Student: One loop of this bacterial DUF177 domain-containing protein holds an aspartate between two cysteines. What faces it in our two-helix minibinder?

Target: MLIQVQMVPEDHPLSISFAIPAVFLNHNLQSAVVDMPLLFEHPIKCDVKLRKVFDDIFVQAKITGSTCPQCDRCLMPFDFDISQETQFTCQPIVGNHEVDEDEDLYYFQGLELDLAPILREIVLLGLPMQYICDQACQGLCSDCGEKLDQVGTCGQCQKNTIFPQKTLRV

Starting binder: NESESVRELRRRRLRRFLRRMIRFMAMIMELFGELQEMAKKGGRKSSRKILRKIMKLLMKFIEFLKEMIQ

Modelled complex:
Amino acid sequence: MLIQVQMVPEDHPLSISFAIPAVFLNHNLQSAVVDMPLLFEHPIKCDVKLRKVFDDIFVQAKITGSTCPQCDRCLMPFDFDISQETQFTCQPIVGNHEVDEDEDLYYFQGLELDLAPILREIVLLGLPMQYICDQACQGLCSDCGEKLDQVGTCGQCQKNTIFPQKTLRV
Amino acid sequence: NESESVRELRRRRLRRFLRRMIRFMAMIMELFGELQEMAKKGGRKSSRKILRKIMKLLMKFIEFLKEMIQ
Repeated sequence: MLIQVQMVPEDHPLSISFAIPAVFLNHNLQSAVVDMPLLFEHPIKCDVKLRKVFDDIFVQAKITGSTCPQCDRCLMPFDFDISQETQFTCQPIVGNHEVDEDEDLYYFQGLELDLAPILREIVLLGLPMQYICDQACQGLCSDCGEKLDQVGTCGQCQKNTIFPQKTLRV
Repeated sequence: NESESVRELRRRRLRRFLRRMIRFMAMIMELFGELQEMAKKGGRKSSRKILRKIMKLLMKFIEFLKEMIQ
């Protein structure tokens, strides 16, 4: 999303809503060696508020969308909701002064600010590494591989597994 | 037969793990690419920001591995 810097007001927030395409989000996340499902099947919605202070642009963003991972307990694909709120500052580059340690400070050149790469990075870095479809998910039966019910009982096996299910969660 | 069902379950878990690892490595490689470009421009302090992002991803992946072992 390209923002014309001169259009950002100083005295009140400018509110913009836009979507980041799934193709852009998925860029570089596929492998030619292994067939992988796409991490994002739908665009991600971004609602942003922009305010300029001197030459700096302060951004408040609400990011909503979904990804479709496999559950780490039952291995079934499910929709994982993304809802993130973040704030960051965009600062113009003057000369070659890239001297920033702050995670919430980004740079841009010229009179156009592109928010999409920044928001893509925030989304990707904010994703969990472990996905659970439901807090009540008990995973899979150690004997037959079928999904356990909400109390941990396998309806396919008449066996009541007493052992911890650590091996099934992997 | 029980042996085949258990083996198929292990294959599904392994495939999930490999897909997660490949995606993690892709994100790490992207950040390393950014680090390399910043090094060409001589921006040492910008490199620390990228390194911190890499460390955060590594910590998340380590937690994922701990859950798999348990």

Tutor: Two arginines, Arg16 and Arg20, form salt bridges with that target residue, Asp72. All structures and binding effects here are computed rather than measured.

Student: Mutations are in the binder, and the partners they touch are the target's. Does Arg16→Leu/Met27→Ile compromise recognition?

Tutor: No, predicted recognition improves, and we keep both. Leu16 trades the salt bridge for packing against Gln70 and Asp72, while Ile27 loosens its hold on Leu124. Nearby Val6 and Leu9 gain contacts, so the first helix may sit better.

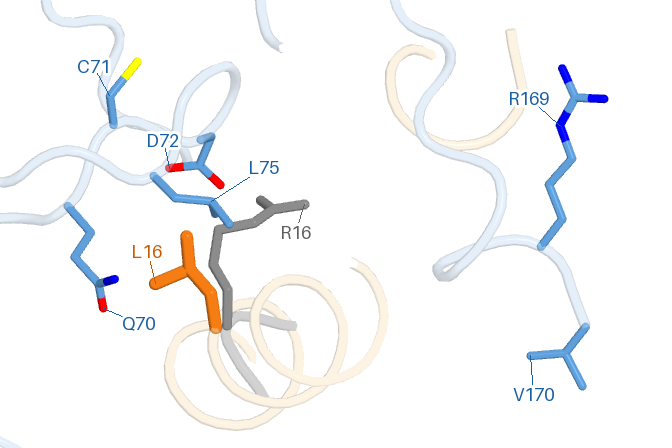
Arg16→Leu beside Gln70 and Asp72, with the old side chain gray, the new orange and target residues blue. The close-ups each come from a single predicted structure, whose polar contacts are dashed; only those that persist from model to model count as bonds in the text.

Student: Does the Arg48→Lys/Met68→Trp variant bind more tightly than the best design so far?

Tutor: No, about as tightly in the model, so we leave it. Lys48 loses arginine's salt bridge to Glu101, and Trp68 finds no lasting partner. These second-helix positions seem tolerant.

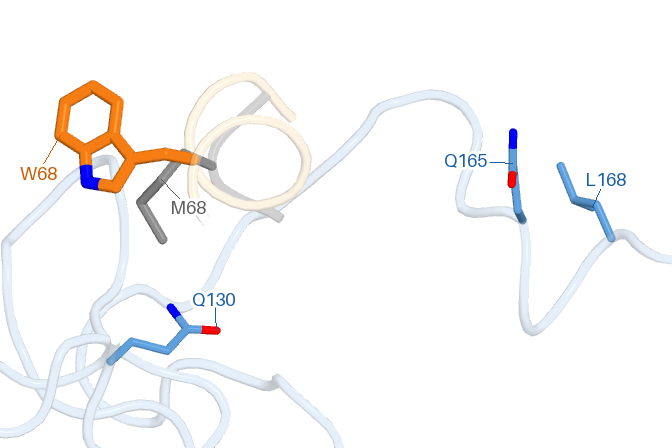
Met68→Trp near Gln130 and Leu168.

Student: After Leu14→Ile/Phe24→Thr, does the binder attach better?

Tutor: No, predicted attachment is about as before, and neither stays. Ile14 only grazes Val170, and Thr24 still rests against Met129, suggesting the ring is dispensable.

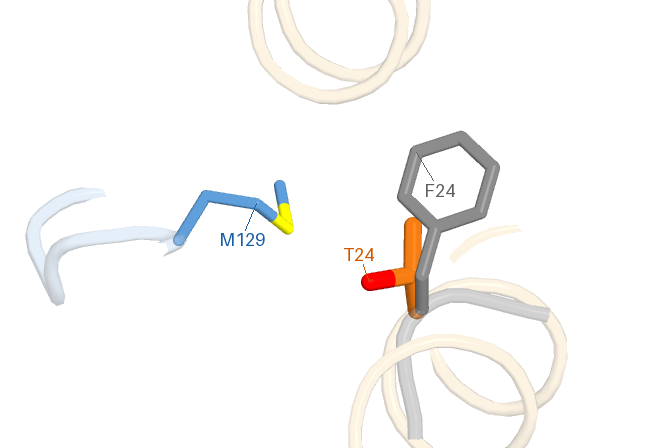
Phe24→Thr beside Met129.

Student: Does Arg23→Tyr/Glu30→Leu/Gly42→Ile/Lys60→Asp compromise recognition?

Tutor: Yes, severely in the prediction, so we discard it. The model cannot place this binder reliably. Previously, Arg23 and Lys60 hydrogen-bonded to target backbone, and Glu30 paired with Arg120. Aspartate cannot donate lysine's bonds, and isoleucine may strain the binder's loop, but no single cause is isolated.

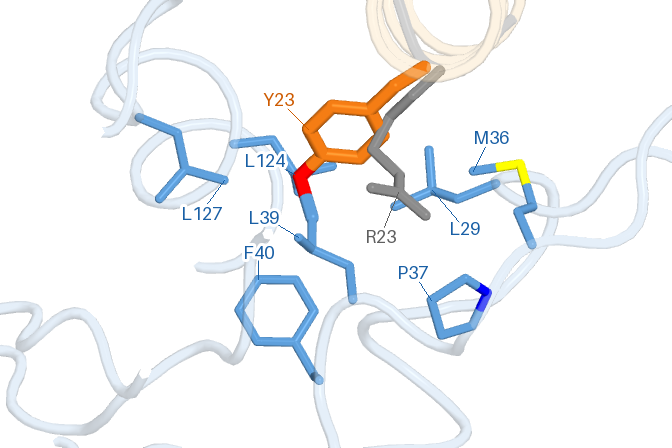
Arg23→Tyr, with Met36, Pro37 and Leu39.

Student: Does Leu31→Ile/Lys53→Ser bind more tightly?

Tutor: No, far less tightly by prediction, and it is dropped. Both new residues touch Leu125 on the target's helix, but Ser53 loses lysine's salt bridge to Glu121. That loss may not explain so large a fall.

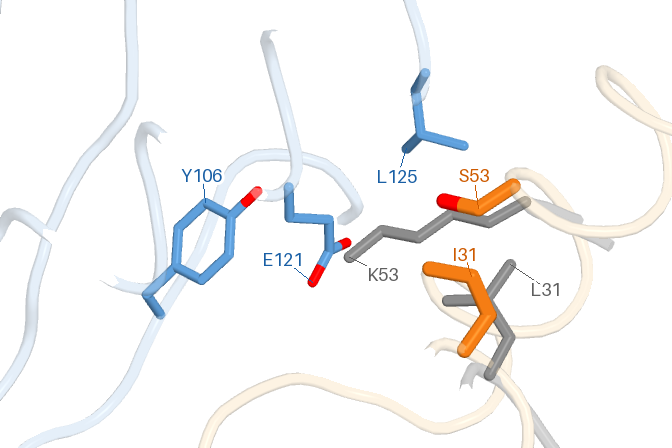
Lys53→Ser/Leu31→Ile near Glu121 and Leu125.

Student: With Arg23→Ile/Lys49→Tyr, is attachment better?

Tutor: No, modelled attachment is much poorer, so we reject it. Tyr49 finds new contacts with Glu103 and Tyr106, but removes a positive charge beside an acidic loop. Ile23 loses the hydrogen bond to Pro37's backbone and scarcely reaches Met36 and Leu39. Either could be costly.

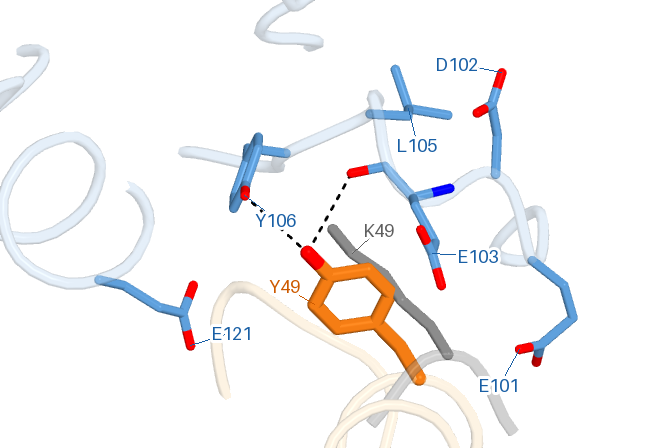
Lys49→Tyr near Glu103 and Tyr106.

Student: Does Lys45→Ala/Ser46→Arg hurt recognition?

Tutor: No, computed recognition is essentially unaffected, and the best design so far stands. Position 45 shifts from Val99 to Asp100, while Arg46 pairs with Glu98 and touches Tyr107. Moving the positive charge along may be an even trade.

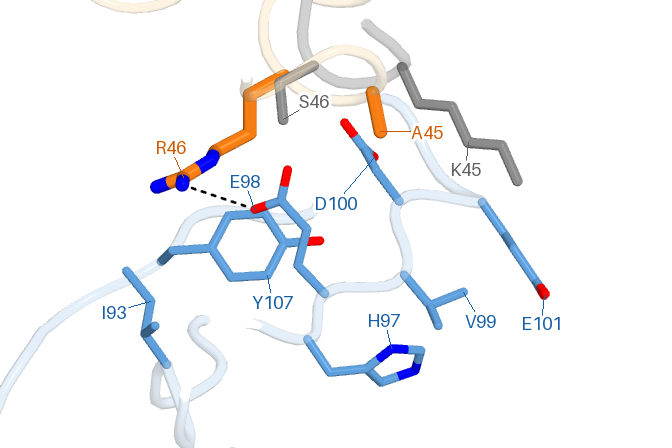
Lys45→Ala/Ser46→Arg near Glu98, Val99 and Asp100.

Student: Does Arg13→Lys/Lys45→Gly/Lys49→Arg/Glu67→Asn tighten binding?

Tutor: No, predicted binding is similar, so none is retained. Arg49 gains a salt bridge to Glu121 and Asn67 a hydrogen bond to Gln130. Perhaps offsetting this, Lys13 loses arginine's bonds to the Asp72 and Arg73 backbone, and Gly45 hardly touches anything.

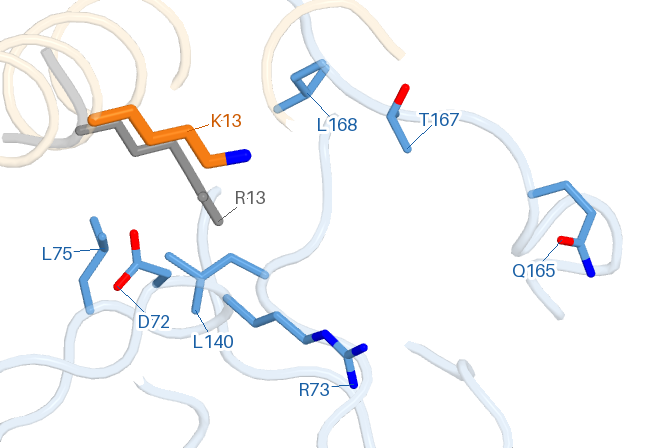
Arg13→Lys near Asp72, Arg73 and Leu75.

Student: Does the binder attach better after Leu9→Val/Arg12→Glu/Leu14→Tyr/Phe17→Leu?

Tutor: No, about as before in the model, so we move on without them. Val9 keeps Leu140 and Gly145 as neighbours, and positions 14 and 17 contribute little contact. Glu12 still lies against Leu75 and bonds to Gln70, so charge there seems secondary.

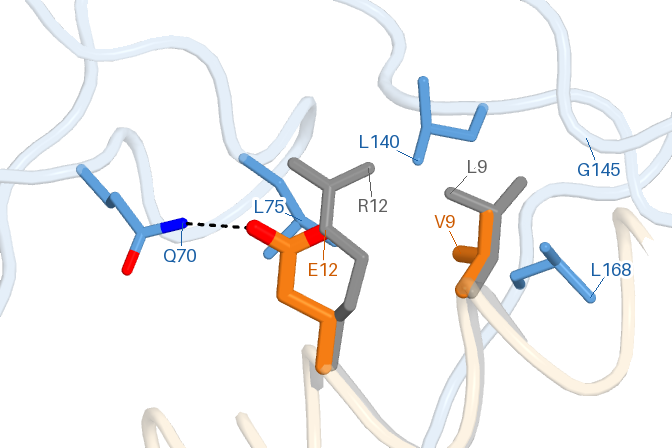
Leu9→Val/Arg12→Glu near Gln70, Leu75 and Leu140.

Student: Does Arg19→Tyr/Lys49→Arg impair recognition?

Tutor: No, it is predicted to improve, and both carry forward. Tyr19 keeps the bond to Asp35's backbone and adds Val34 to its Met36 and Pro37 contacts, a nonpolar patch that suits a ring. Arg49 switches its backbone bond from Leu105 to Asp100. Arg49 also appeared in a neutral design, which hints at Tyr19 without proving it.

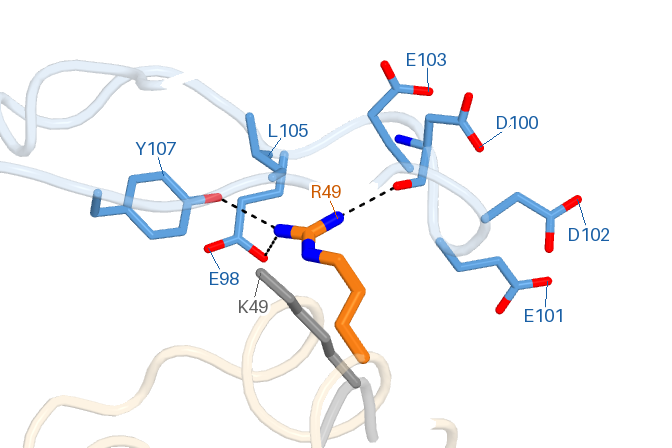
Lys49→Arg near Asp100, Glu103 and Leu105.

Student: Does Leu9→Lys/Arg13→Leu bind more tightly?

Tutor: No, computed binding is much the same, and we set it aside. Leu13 adds Leu168 to its Leu75 contact, and Lys9 bonds to Gly145's backbone while still touching Leu140. The extra contacts bring no clear benefit.

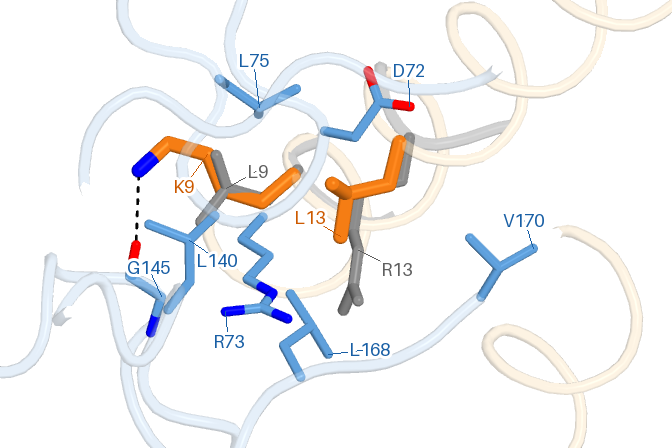
Arg13→Leu/Leu9→Lys near Leu75, Leu140 and Leu168.

Student: After Leu16→Val/Arg52→Ser, does it attach better?

Tutor: No, it is expected to attach less well, so both go. The shorter Val16 no longer reaches Asp72, and Ser52 loses the salt bridge to Glu101. Lost reach at either position could be responsible.

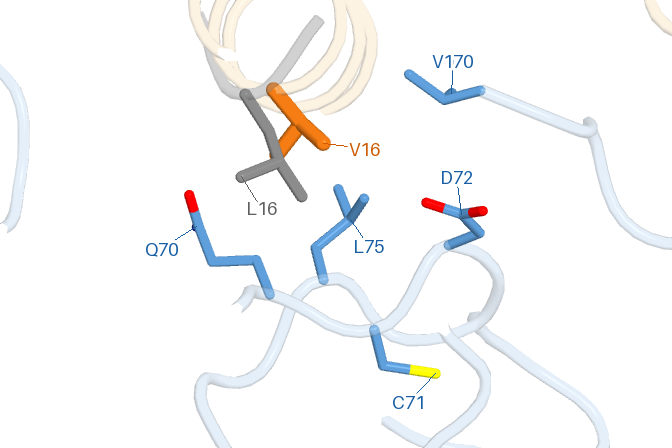
Leu16→Val beside Gln70 and Asp72.

Student: Does Leu18→Met/Lys53→Asn compromise recognition?

Tutor: No, modelled recognition barely changes, and we keep the previous residues. Met18 touches Val34 as leucine did. Asn53 retains Leu125 but loses the bonds to Tyr106 and Glu121, so that salt bridge looks dispensable here.

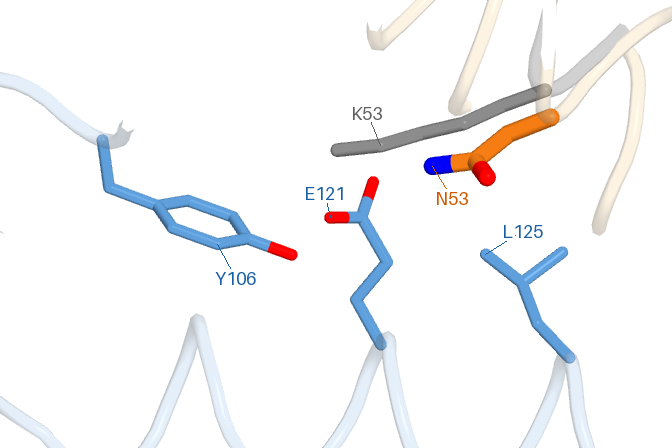
Lys53→Asn near Tyr106, Glu121 and Leu125.

Student: Does Arg20→Thr/Lys53→Phe give tighter binding?

Tutor: No, predicted binding is far weaker, and we discard it. Thr20 forfeits the Asp72 salt bridge, the Gln70 backbone bond and packing on Tyr131. Phe53 loses its polar bonds too, but Asn53 tolerated that. I suspect position 20, though phenylalanine's bulk could contribute.

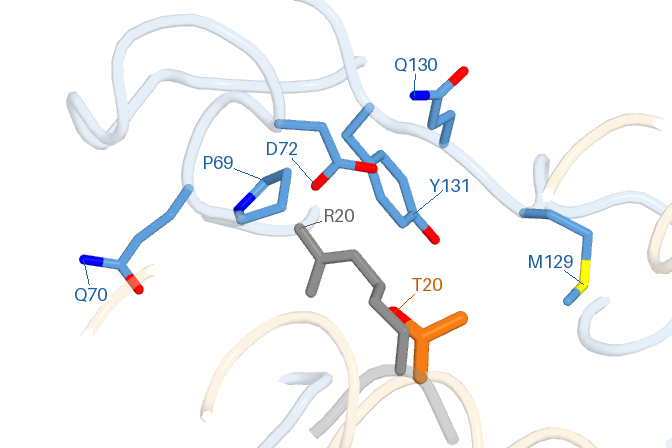
Arg20→Thr near Gln70, Asp72 and Tyr131.

Student: Is attachment better with Arg13→Lys/Glu30→Ile/Ser46→Asn/Arg49→Pro?

Tutor: No, it is poorer in the model, so none stays. Lys13 and Asn46 gain contacts, but Ile30 loses its bonds to Arg120 and Asn28. Pro49 gives up Asp100 and Leu105, and may distort the second helix.

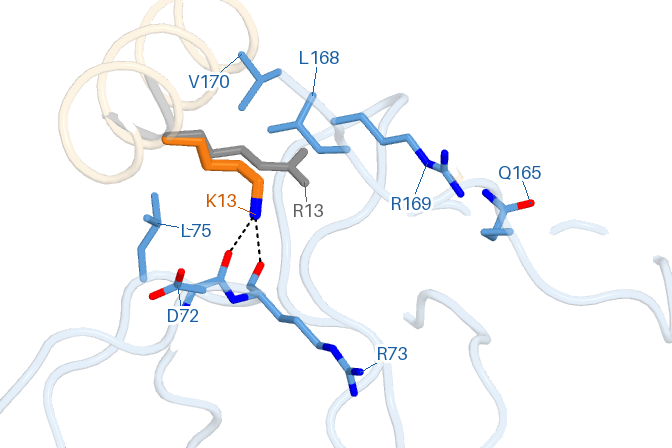
Arg13→Lys near Asp72, Arg73 and Leu168.

Student: Does Arg13→Leu/Leu14→Arg/Glu34→Lys/Gly43→Leu harm recognition?

Tutor: No, computed recognition improves, and we adopt all four. Lys34 turns a like-charge encounter with Glu121 into a salt bridge. Leu43, in the binder's loop, newly touches Asn96 and Glu98. Leu13 adds Leu168, and Arg14 keeps Val170. The charge reversal is a plausible cause, but it is not tested alone.

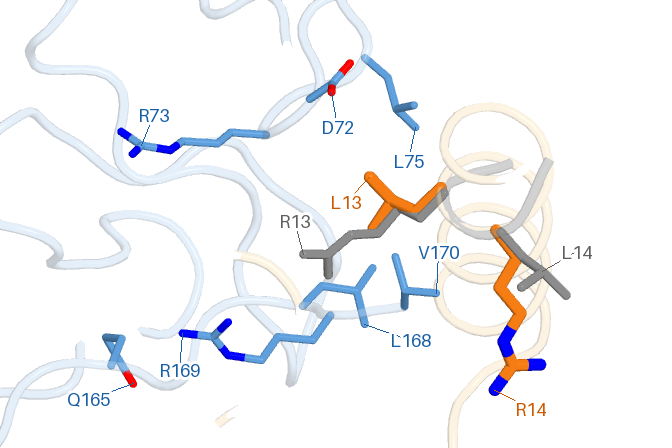
Arg13→Leu/Leu14→Arg near Leu75, Leu168 and Val170.

Student: Does Leu9→Met/Glu30→Trp/Lys53→Leu/Leu57→His bind more tightly?

Tutor: No, less tightly by prediction, so we reject it. Met9 keeps leucine's contacts and His57 leans on Leu125. Trp30 exchanges the Arg120 salt bridge for packing on Glu121 and Leu124, while Leu53 loses its polar bonds. The added packing apparently fails to compensate.

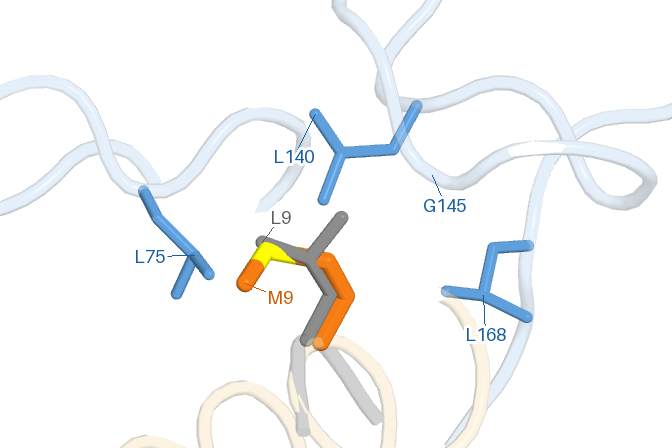
Leu9→Met near Leu140 and Gly145.

Student: Which design is best overall?

Tutor: The one carrying Arg13→Leu/Leu14→Arg/Arg16→Leu/Arg19→Tyr/Met27→Ile/Glu34→Lys/Gly43→Leu/Lys49→Arg. It is predicted to bind far better than the start.

Final binder: NESESVRELRRRLRRLFLYRMIRFMAIIMELFGKLQEMAKKGLRKSSRRILRKIMKLLMKFIEFLKEMIQ

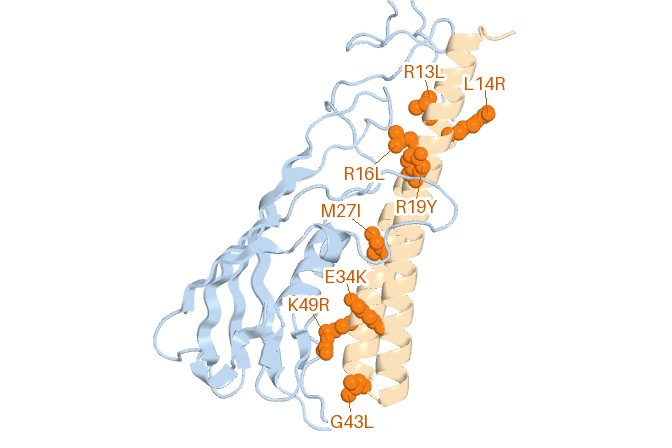
The final complex, with the target pale blue, the binder pale orange and changed side chains as orange spheres.

Student: What does this target want from a binder?

Tutor: The predictions favor keeping three first-helix anchors: Arg20 against the target's Asp72, Arg23 reaching target backbone near Leu39, and Glu30 against Arg120. Every design replacing one fares worse, although always alongside other mutations.

Around them, they favor leucine at binder positions 13 and 16 for packing near the target's cysteine loop, and tyrosine at 19 over Val34, Met36 and Pro37. Lys34 suits Glu121, while Arg49 and Arg52 suit the acidic loop from Glu98 to Glu103, which Leu43 also touches. Lys60 supplies hydrogen bonds to the backbone of Leu125 and Leu127.

Binder positions 9, 12, 14 and 45 look forgiving. The predictions argue against trading the charged anchors for nonpolar bulk, shortening 16 and 52 together, or putting proline in the second helix.